# Fitting an antibody to transcription elongation factor 1 homolog

The binder covers an exposed, acidic β-strand on transcription elongation factor 1 homolog, along with neighboring cysteine-bearing loops and the end of a helix. All structures and binding outcomes here are predictions from modelled interfaces, not measurements.

Target sequence: MGRRKSKRKPPPKKKMTGNLDTQFTCPFCNHEKSCDVKMDRARNTGVISCTVCLEEFQTPITYLSEAVDVYSDWIDACEAANQ

Starting antibody Fv: VH: QVQLVQSGAEVKKPGSSVKVSCKASGGSVNLFVISWVRQAPGQGLEWMGWIILSLGLTNYAQKFQGRVIITADESSNTAYMELNSLKSEDTAVYYCAKQGLKLVAATGTLTLNAAAIWGQGTMVTVSS VL: DIVLTQTPLSLPVSLGDQASISCRSSQSLLDSNGDNQLHWYLQKPGQSPKLLIYKASNRYSGVPDRFSGSGSGTDFTLKISRVEAEDLGVYFCSQADWDTPITFGAGTKLELK

Predicted structure:
């Protein structure tokens, strides 16, 4: 169930090479390119964490999920908390 | 980019109160957890309590329960620690620090992470 | 409250030495997510504590790779492979959890012989 669809951009066609997915801006400290995403597909669990302020979010994932989906879920959770 | 800037040093008499401010700048403070930690001269670190700014939810160390009041002003991104009925033993540097918070969406569980960002400290001297 | 016992309380070294600091917890710090909630801070004279290692073994951003943390459950170790002058100060271990008081070890002073 868990993906919000309305504001999400499609992922790029090909995966970036190099470092694990640190392209995201932390919603708490606003530090750019500070978030690491770990995708444990065997346990269907995604974890995103800010390397600067150490805020973290854990969410269920599917085999179709990508790092950006975990980030989008985190942003949605932050927006819900503000309402 | 997030910085915690504390109010200036204070000199107080026994029996009075002190209120130290901790302003967060450079970030969005939705679920910020701010801890207050003190350190008497030549001594170790002693946790006093924390607050979740957006929720106003607090947790106090047992030693300070009834004497400490931790509050927040979300509009100014500022946490406050008020310590009442001051004694000479309360002479210390008082720090605020931002704890990391982990949310597990599937269960709604919250856990803490380390404090990566610390204020500069506020010296409070209590002398008779 | 969870008691953290650091040893040694004072650690005299020469520059370039390896240093090792122990932190023992009165209770397991392994949480239900598989994380060890044990963190290491360095405090230099006149400064606020600075985070070095979080969740037992993760080096905080900007911390040199000569610092490493290890351990699980109740026994944890911080190692410095080659001590430099900027590493001198007091090292604290700390545990943090949602529904228990946050506590600190008494500190280990790393100082020149």
């Amino acid at each position: 169930m868990g993906r919000r669809k309305s504001k999400r951009k499609p992922p790029p066609k090909k995966k970036m090479t190099g470092n694990l997915d640190t392209q995201f801006t932390c919603p708490f400290c606003n530090h750019e390119k500070s978030c690491d995403v770990k995708m444990d597909r065997a346990r269907n669990t995604g974890v995103i964490s800010c390397t600067v302020c150490l805020e973290e979010f854990q969410t269920p994932i599917t085999y179709l999920s990508e790092a950006v989906d975990v980030y989008s879920d985190w942003i949605d959770a932050c927006e819900a908390a503000n309402q | 980019q997030v910085q915690l800037v504390q109010s200036g040093a204070e000199v107080k008499k026994p029996g009075s109160s002190v209120k130290v401010s901790c302003k967060a700048s450079g970030g969005s403070v939705n679920l910020f957890v701010i801890s207050w930690v003190r350190q008497a001269p030549g001594q170790g670190l002693e946790w006093m309590g924390w607050i979740i700014l957006s929720l106003g939810l607090t947790n106090y160390a047992q030693k300070f329960q009834g004497r400490v009041i931790i509050t927040a002003d979300e509009s100014s991104n500022t946490a406050y620690m008020e310590l009442n009925s001051l004694k000479s033993e309360d002479t210390a540097v008082y720090y605020c620090a931002k704890q990391g918070l982990k949310l597990v969406a599937a269960t709604g569980t919250l856990t803490l992470n380390a404090a990566a960002i610390w204020g500069q400290g506020t010296m409070v001297t209590v002398s008779s | 409250d969870i008691v953290l016992t650091q040893t040694p309380l004072s650690l005299p070294v020469s520059l370039g030495d390896q240093a090792s600091i122990s932190c023992r917890s009165s209770q397991s710090l392994l949480d239900s997510n598989g994380d060890n909630q044990l963190h290491w801070y360095l405090q230099k004279p006149g400064q606020s504590p600075k985070l070095l290692i979080y969740k037992a073994s993760n080096r905080y951003s900007g911390v040199p790779d000569r610092f490493s943390g290890s351990g699980s459950g109740t026994d944890f170790t911080l190692k410095i492979s080659r001590v430099e002058a900027e590493d001198l100060g007091v090292y604290f271990c700390s545990q943090a959890d949602w529904d228990t008081p946050i506590t600190f070890g008494a500190g280990t002073k790393l100082e020149l012989k």

H: and L: mark the binder's heavy and light chains, each numbered sequentially; unprefixed residues are the target's. CDR-H3 pairs with the strand running from L54 to P60. Each design is made from, and compared with, the reference: the best design so far, which changes only where stated.

## H:Q99E + H:L101Y + H:K102Y + H:V104L

H:Q99 grazes E55, H:L101 makes backbone hydrogen bonds with E55 and E56, H:K102 meets E56 and Q58, and H:V104 touches Q58. What happens when this stretch becomes bulkier and more acidic?

A large loss is predicted. No reliable bound structure emerges, but adding an acid and removing a lysine plausibly suits the target's glutamates poorly.

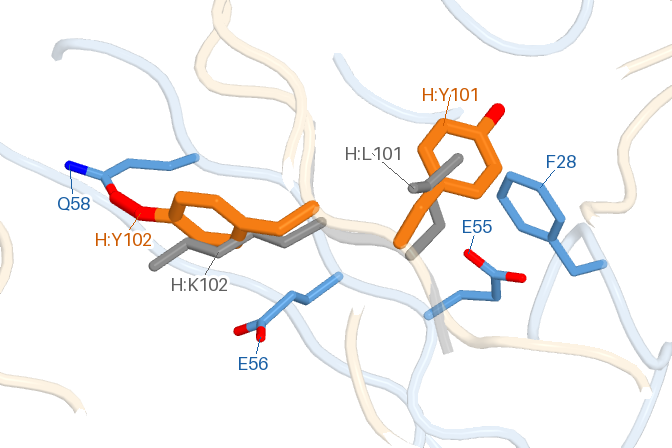
H:L101Y and H:K102Y near E55, E56 and Q58, with old side chains gray, new ones orange and target residues blue. Each close-up shows one of several predicted models, with close polar atoms joined by dashes; the description keeps to bonds found in a majority of the models.

## H:S28N + H:V104N + H:A106S + H:N113M

H:S28 pairs with the F28 backbone, H:V104 touches Q58, H:A106 touches P60, and H:N113 hydrogen-bonds to L54 and E56. Does rearranging the polar groups matter?

Predicted binding is about the same. H:N28 adds hydrogen bonds to P27 and N30, while H:M113 only leans on E56 and H:S106 loosens from P60. These changes may cancel.

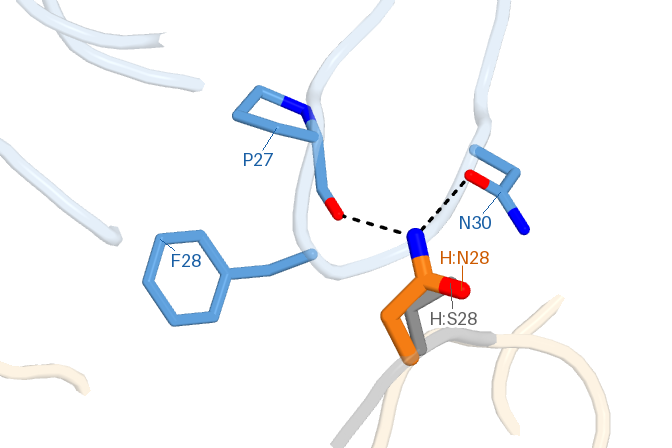
H:S28N beside P27, F28 and N30.

## H:I117V + L:Y60W

H:I117 rests against C53, while L:Y60 touches V52 and L54 and hydrogen-bonds to the V52 backbone. How do these conservative mutations fare?

The design is expected to be a much weaker binder. The shorter valine loses C53, and tryptophan reaches T51 but gives up the hydrogen bond. This patch seems to demand a precise fit.

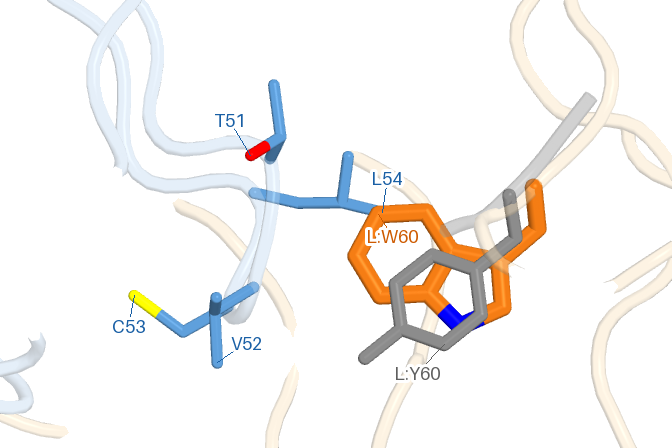
L:Y60W with T51, V52, C53 and L54.

## H:G26N + H:S28W + H:L31Y + H:A114M

H:G26 skims C29 and N30, H:S28 and H:L31 engage F28, and H:A114 grazes L54. What do larger residues do here?

They are expected to hurt badly. H:W28 loses steady contact, H:Y31 shifts to A81, and H:M114 meets L54 as H:N113 leaves it. The added bulk may displace both loops.

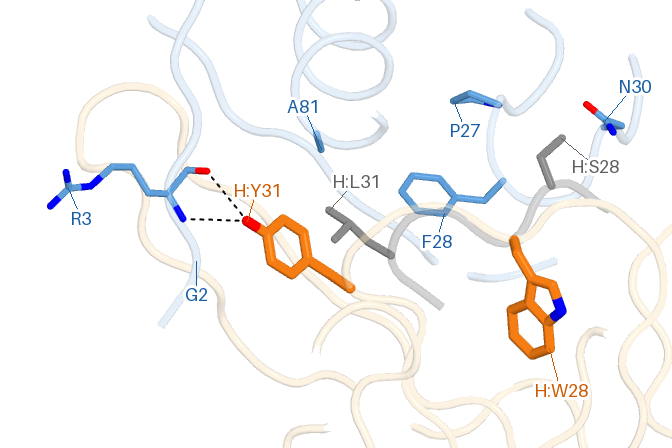
H:L31Y and H:S28W with P27, F28, N30 and A81.

## H:L31Q + L:Y54K

H:L31 lies against F28, and L:Y54 against L54. What follows when more polar side chains take over?

Little change is predicted. Both keep their partners, probably because glutamine and lysine have carbon stems that can still cover a hydrophobic neighbor.

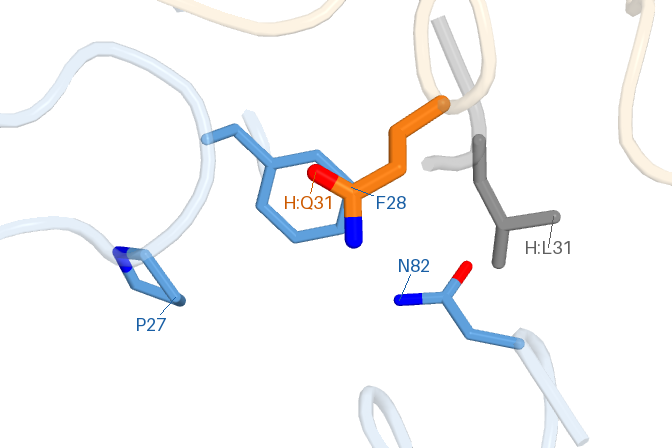
H:L31Q near P27, F28 and N82.

## H:N30R + H:L103E + H:A105G + L:Y54Q

H:N30 hydrogen-bonds to N82, H:L103 and H:A105 pair with the strand and cover F57, and L:Y54 touches L54. How does a less hydrophobic set compare?

The predicted loss is large, and the binder cannot be placed reliably. Putting a charge beside F57 while deleting a neighboring methyl may spoil that nonpolar patch, though no mutation is tested alone.

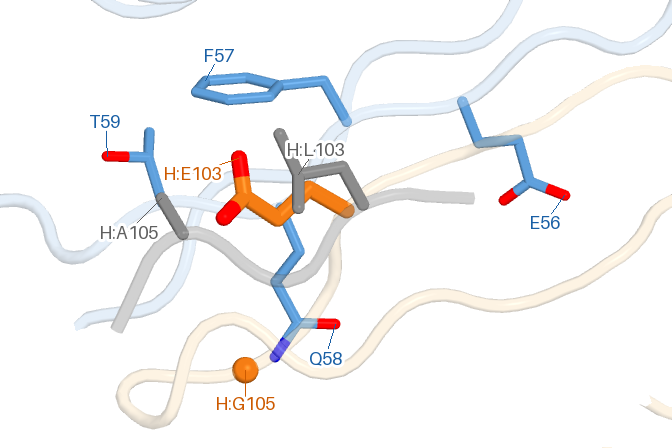
H:L103E and H:A105G laid onto the reference pose beside E56, F57, Q58 and T59.

## H:L53Q + L:I102T

Neither H:L53 in CDR-H2 nor L:I102 in CDR-L3 touches the target steadily. Does making them polar matter?

This design is expected to be a stronger binder and becomes the reference, carrying both mutations forward. Neither new residue makes steady contact, although the H:G26 backbone now hydrogen-bonds to N30. The contacts offer no direct explanation.

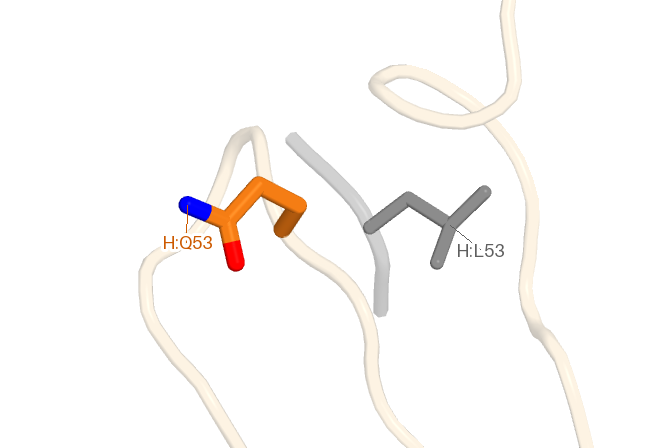
H:L53Q, with no target residue close enough to draw.

## H:G26Y + H:V104Q + H:N113H + L:K55A

H:G26 hydrogen-bonds to N30, H:V104 touches Q58, H:N113 holds L54 and E56, and L:K55 forms a salt bridge with E56. What does replacing them bring?

It brings a large predicted loss. The hydrogen bonds from H:26 and H:113 disappear, as does the L:K55 bridge. A new bridge from H:K102 to E56 apparently cannot compensate.

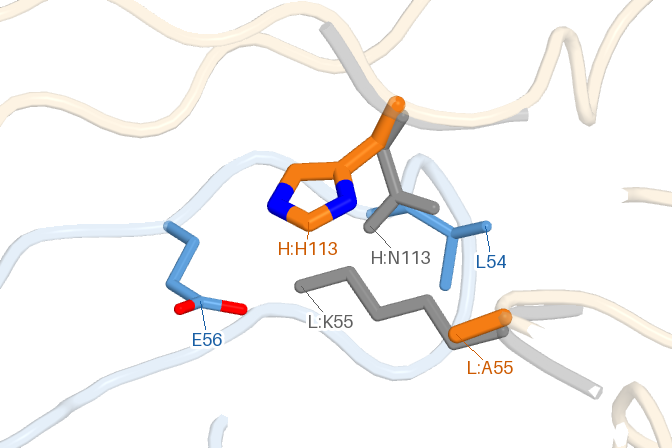
H:N113H and L:K55A beside L54 and E56.

## H:K102N + H:L103F + H:A114G + L:S61N

H:K102 meets E56 and Q58, H:L103 covers F57, H:A114 grazes L54, and L:S61 skims T51. How does this combination fare?

Much weaker binding is expected. H:F103 preserves the strand pairing and L:N61 hydrogen-bonds to T51, but H:N102 loses Q58. Removing a positive charge may be costly with L:D35 now close to the like-charged E56.

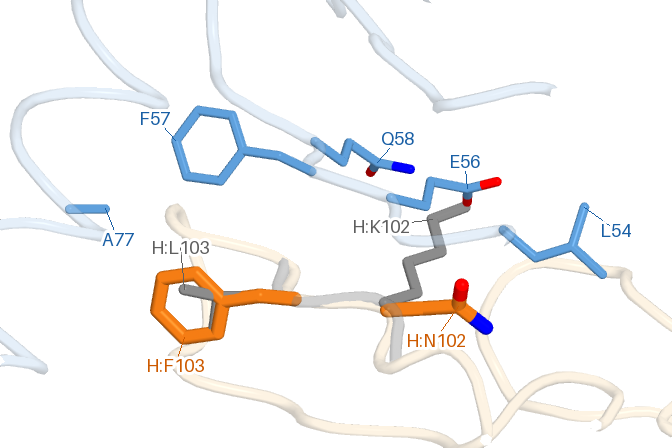
H:L103F and H:K102N near E56, F57 and Q58.

## H:L101G + H:N113P + L:Y54H + L:K55L

H:L101 pairs with the strand, while H:N113, L:Y54 and L:K55 surround L54 and E56. What if backbone flexibility and charge change together?

The mutations are expected to hurt severely, leaving no dependable bound structure. Glycine and proline may distort CDR-H3, and leucine cannot form lysine's salt bridge.

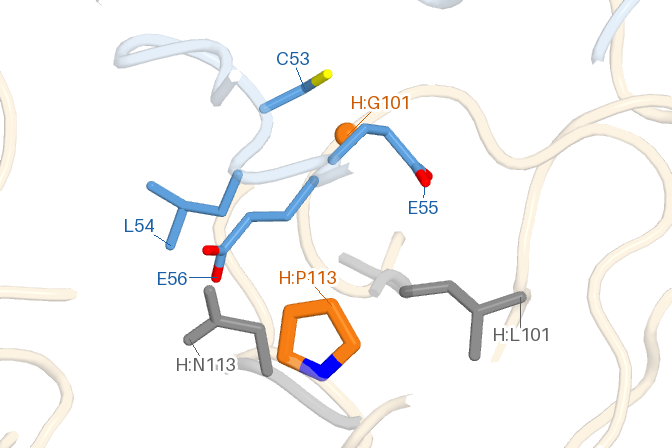
H:N113P and H:L101G laid onto the reference pose near C53, L54, E55 and E56.

## H:K102R + H:L103F

H:K102 touches E56 and Q58, and H:L103 sits against F57. What do larger residues of similar character do?

Neither gain nor loss is predicted. H:R102 keeps the Q58 hydrogen bond, reaches V47 and bridges to E56, while H:F103 retains leucine's contacts. Extra contacts need not mean a better design.

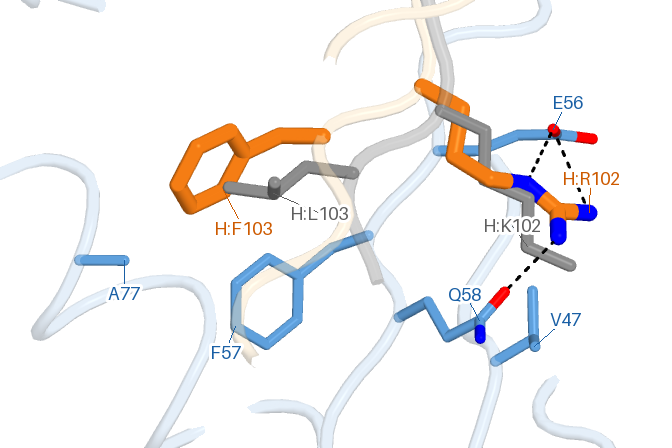
H:L103F and H:K102R with V47, E56, F57 and Q58.

## H:S54Y + H:K98S + H:L101K + H:A114V

H:K98 holds C53 and bridges to E55, which H:L101 meets through its backbone; H:S54 grazes A81 and H:A114 grazes L54. What comes of relocating the lysine and enlarging the outer residues?

The result is a predicted loss. H:K101 bridges to E55, and H:Y54 and H:V114 draw closer to their partners, but H:S98 loses steady contact. The new lysine may replace only part of H:K98's role.

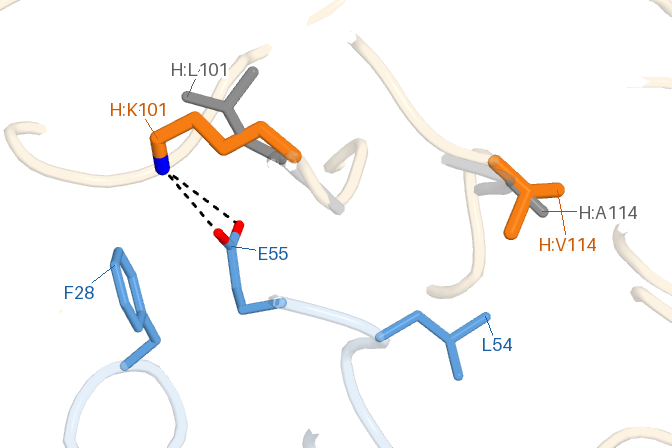
H:L101K and H:A114V with F28, L54 and E55.

## H:G26P + H:L101S + H:A105G + H:N113Q

H:G26 hydrogen-bonds to N30, H:L101 and H:N113 to the strand, and H:A105 nestles against F57 and T59. How do their replacements compare?

A weaker binder is expected. H:S101 adds a hydrogen bond to E55 and H:Q113 keeps asparagine's, but proline loses the bond to N30. H:G105 leaves F57 and T59, and H:A106 leaves P60, so poorer packing may contribute.

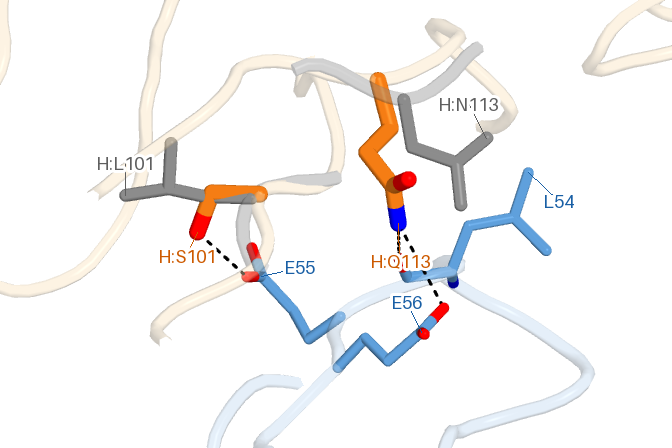
H:L101S and H:N113Q beside L54, E55 and E56.

## H:G27L + H:S54A + L:Y54D + L:Y60G

H:G27 skims F28 and N30, H:S54 grazes A81, and both tyrosines cover L54, with L:Y60 also holding V52. What follows from these swaps?

A steep loss is predicted, with no trustworthy placement on the target. Aspartate and glycine probably make poor cover for the hydrophobic V52 and L54.

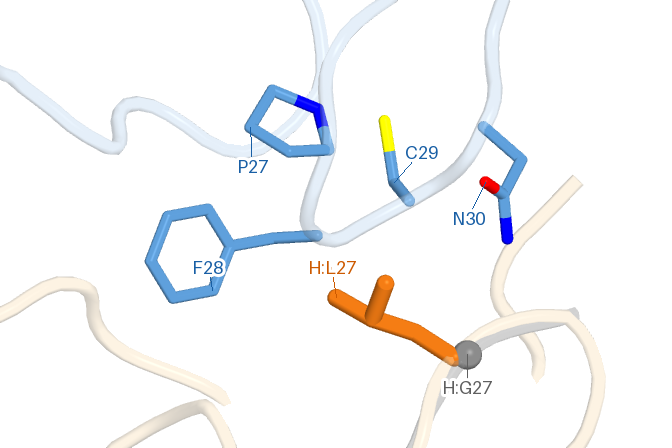
H:G27L laid onto the reference pose near P27, F28, C29 and N30.

## H:L31Y + H:F32Q + H:A105Y + L:Y60L

H:L31 and H:F32 touch F28, H:A105 meets F57 and T59, and L:Y60 holds V52 and L54. What does redistributing the aromatic rings do?

It is expected to hurt. H:Y105 keeps alanine's contacts and H:Y31 hydrogen-bonds to N82, but F28 loses packing and H:K98 loses its bond to C53, while L:L60 releases V52. A looser hold on these loops may be responsible.

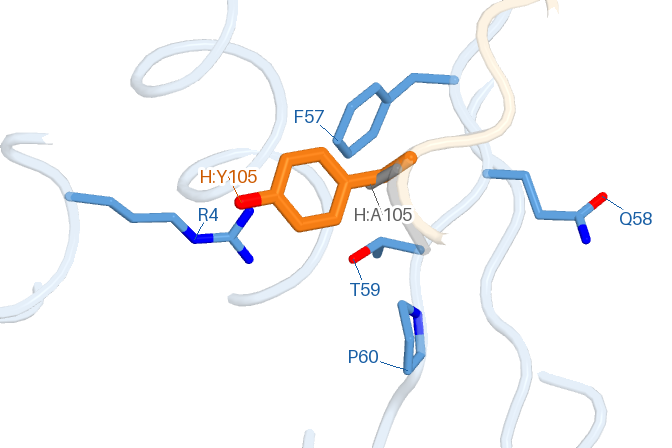
H:A105Y beside F57, Q58, T59 and P60.

## H:L101R + H:K102R + H:L103F + H:N113I

H:L101, H:K102 and H:L103 run along E55 to Q58, and H:N113 hydrogen-bonds to L54 and E56. How do arginines and hydrophobic residues fare together?

A gain is predicted, and this design becomes the reference. H:R101 bridges to E55, H:R102 bridges to E56, H:F103 keeps F57, and H:I113 lies against L54 and E56. Since H:K102R + H:L103F alone changed little, the difference points to H:L101R, H:N113I or both, perhaps through better charge matching and nonpolar packing.

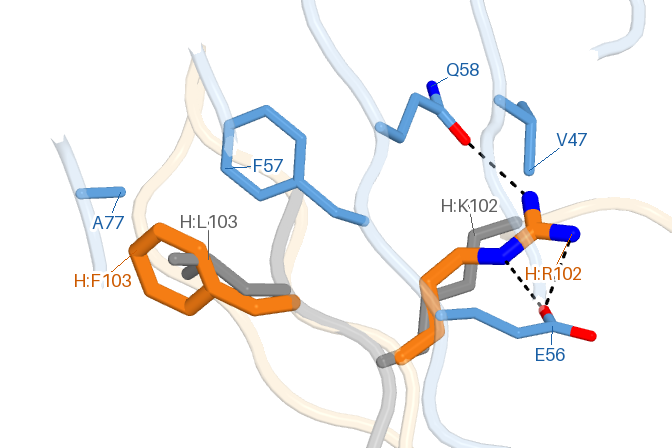
H:L103F and H:K102R near V47, E56, F57 and Q58.

## H:F32L + L:P101A

H:F32 rests on F28, while L:P101 has no lasting target contact. Does trimming them matter?

Binding is expected to stay about level. H:L32 still meets F28, suggesting that a sizeable hydrophobic side chain suffices without a ring.

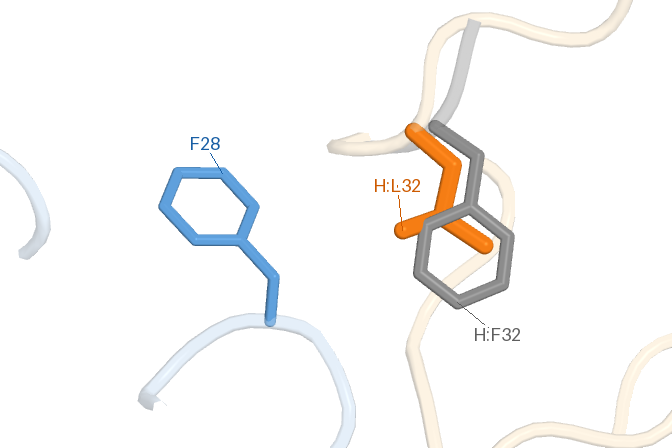
H:F32L beside F28.

## H:F32P + H:R101K + H:I113R + L:N33F

H:F32 touches F28, H:R101 bridges to E55, H:I113 spans L54 and E56, and L:N33 skims Q58. How does this more positive design compare?

It is expected to be a weaker binder. H:K101 keeps its bridge and H:R113 adds one to E56 but leaves L54. H:P32 only grazes F28, and H:K98 releases C53. Lost packing may outweigh the added attraction.

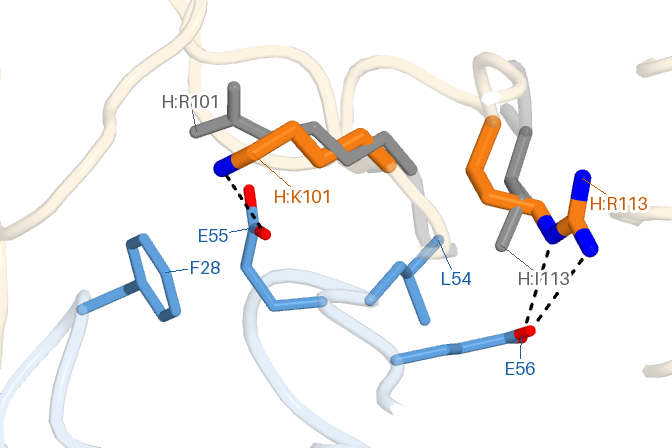
H:R101K and H:I113R with F28, L54, E55 and E56.

## H:L53Q + H:L101R + H:K102R + H:L103F + H:N113I + L:I102T

These mutations make up the best design overall. Its interface is modelled with confidence, and it is expected to be a much stronger binder than the start.

Final sequence: VH: QVQLVQSGAEVKKPGSSVKVSCKASGGSVNLFVISWVRQAPGQGLEWMGWIIQSLGLTNYAQKFQGRVIITADESSNTAYMELNSLKSEDTAVYYCAKQGRRFVAATGTLTLIAAAIWGQGTMVTVSS VL: DIVLTQTPLSLPVSLGDQASISCRSSQSLLDSNGDNQLHWYLQKPGQSPKLLIYKASNRYSGVPDRFSGSGSGTDFTLKISRVEAEDLGVYFCSQADWDTPTTFGAGTKLELK

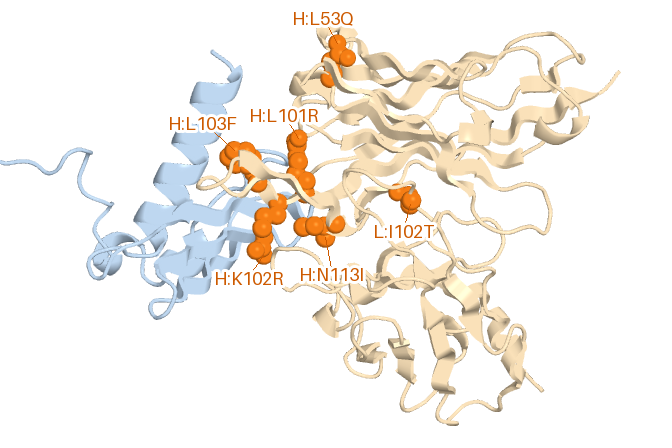
The final complex, with the target pale blue, the binder pale orange and mutated side chains as orange spheres.

## What this target wants

The predictions favor a CDR-H3 whose backbone pairs with the target strand at H:101, H:103 and H:105. Positive side chains at H:98 and H:101 face E55, and those at H:102 and L:55 face E56.

They also favor nonpolar cover around these charges: leucine or phenylalanine at H:103 for F57 and at H:32 for F28, alanine at H:105, and isoleucine at H:113 for L54 and at H:117 for C53. Tyrosine at L:60 supplies both packing and a hydrogen bond to V52. Away from the interface, H:Q53 and L:T102 are favored as a pair.

The predictions disfavor new acids near the strand, glycine at H:105, prolines in the contacting loops, and replacing H:K98, L:K55 or L:Y60. Every design combines mutations, so these preferences are inferred from patterns rather than established one position at a time.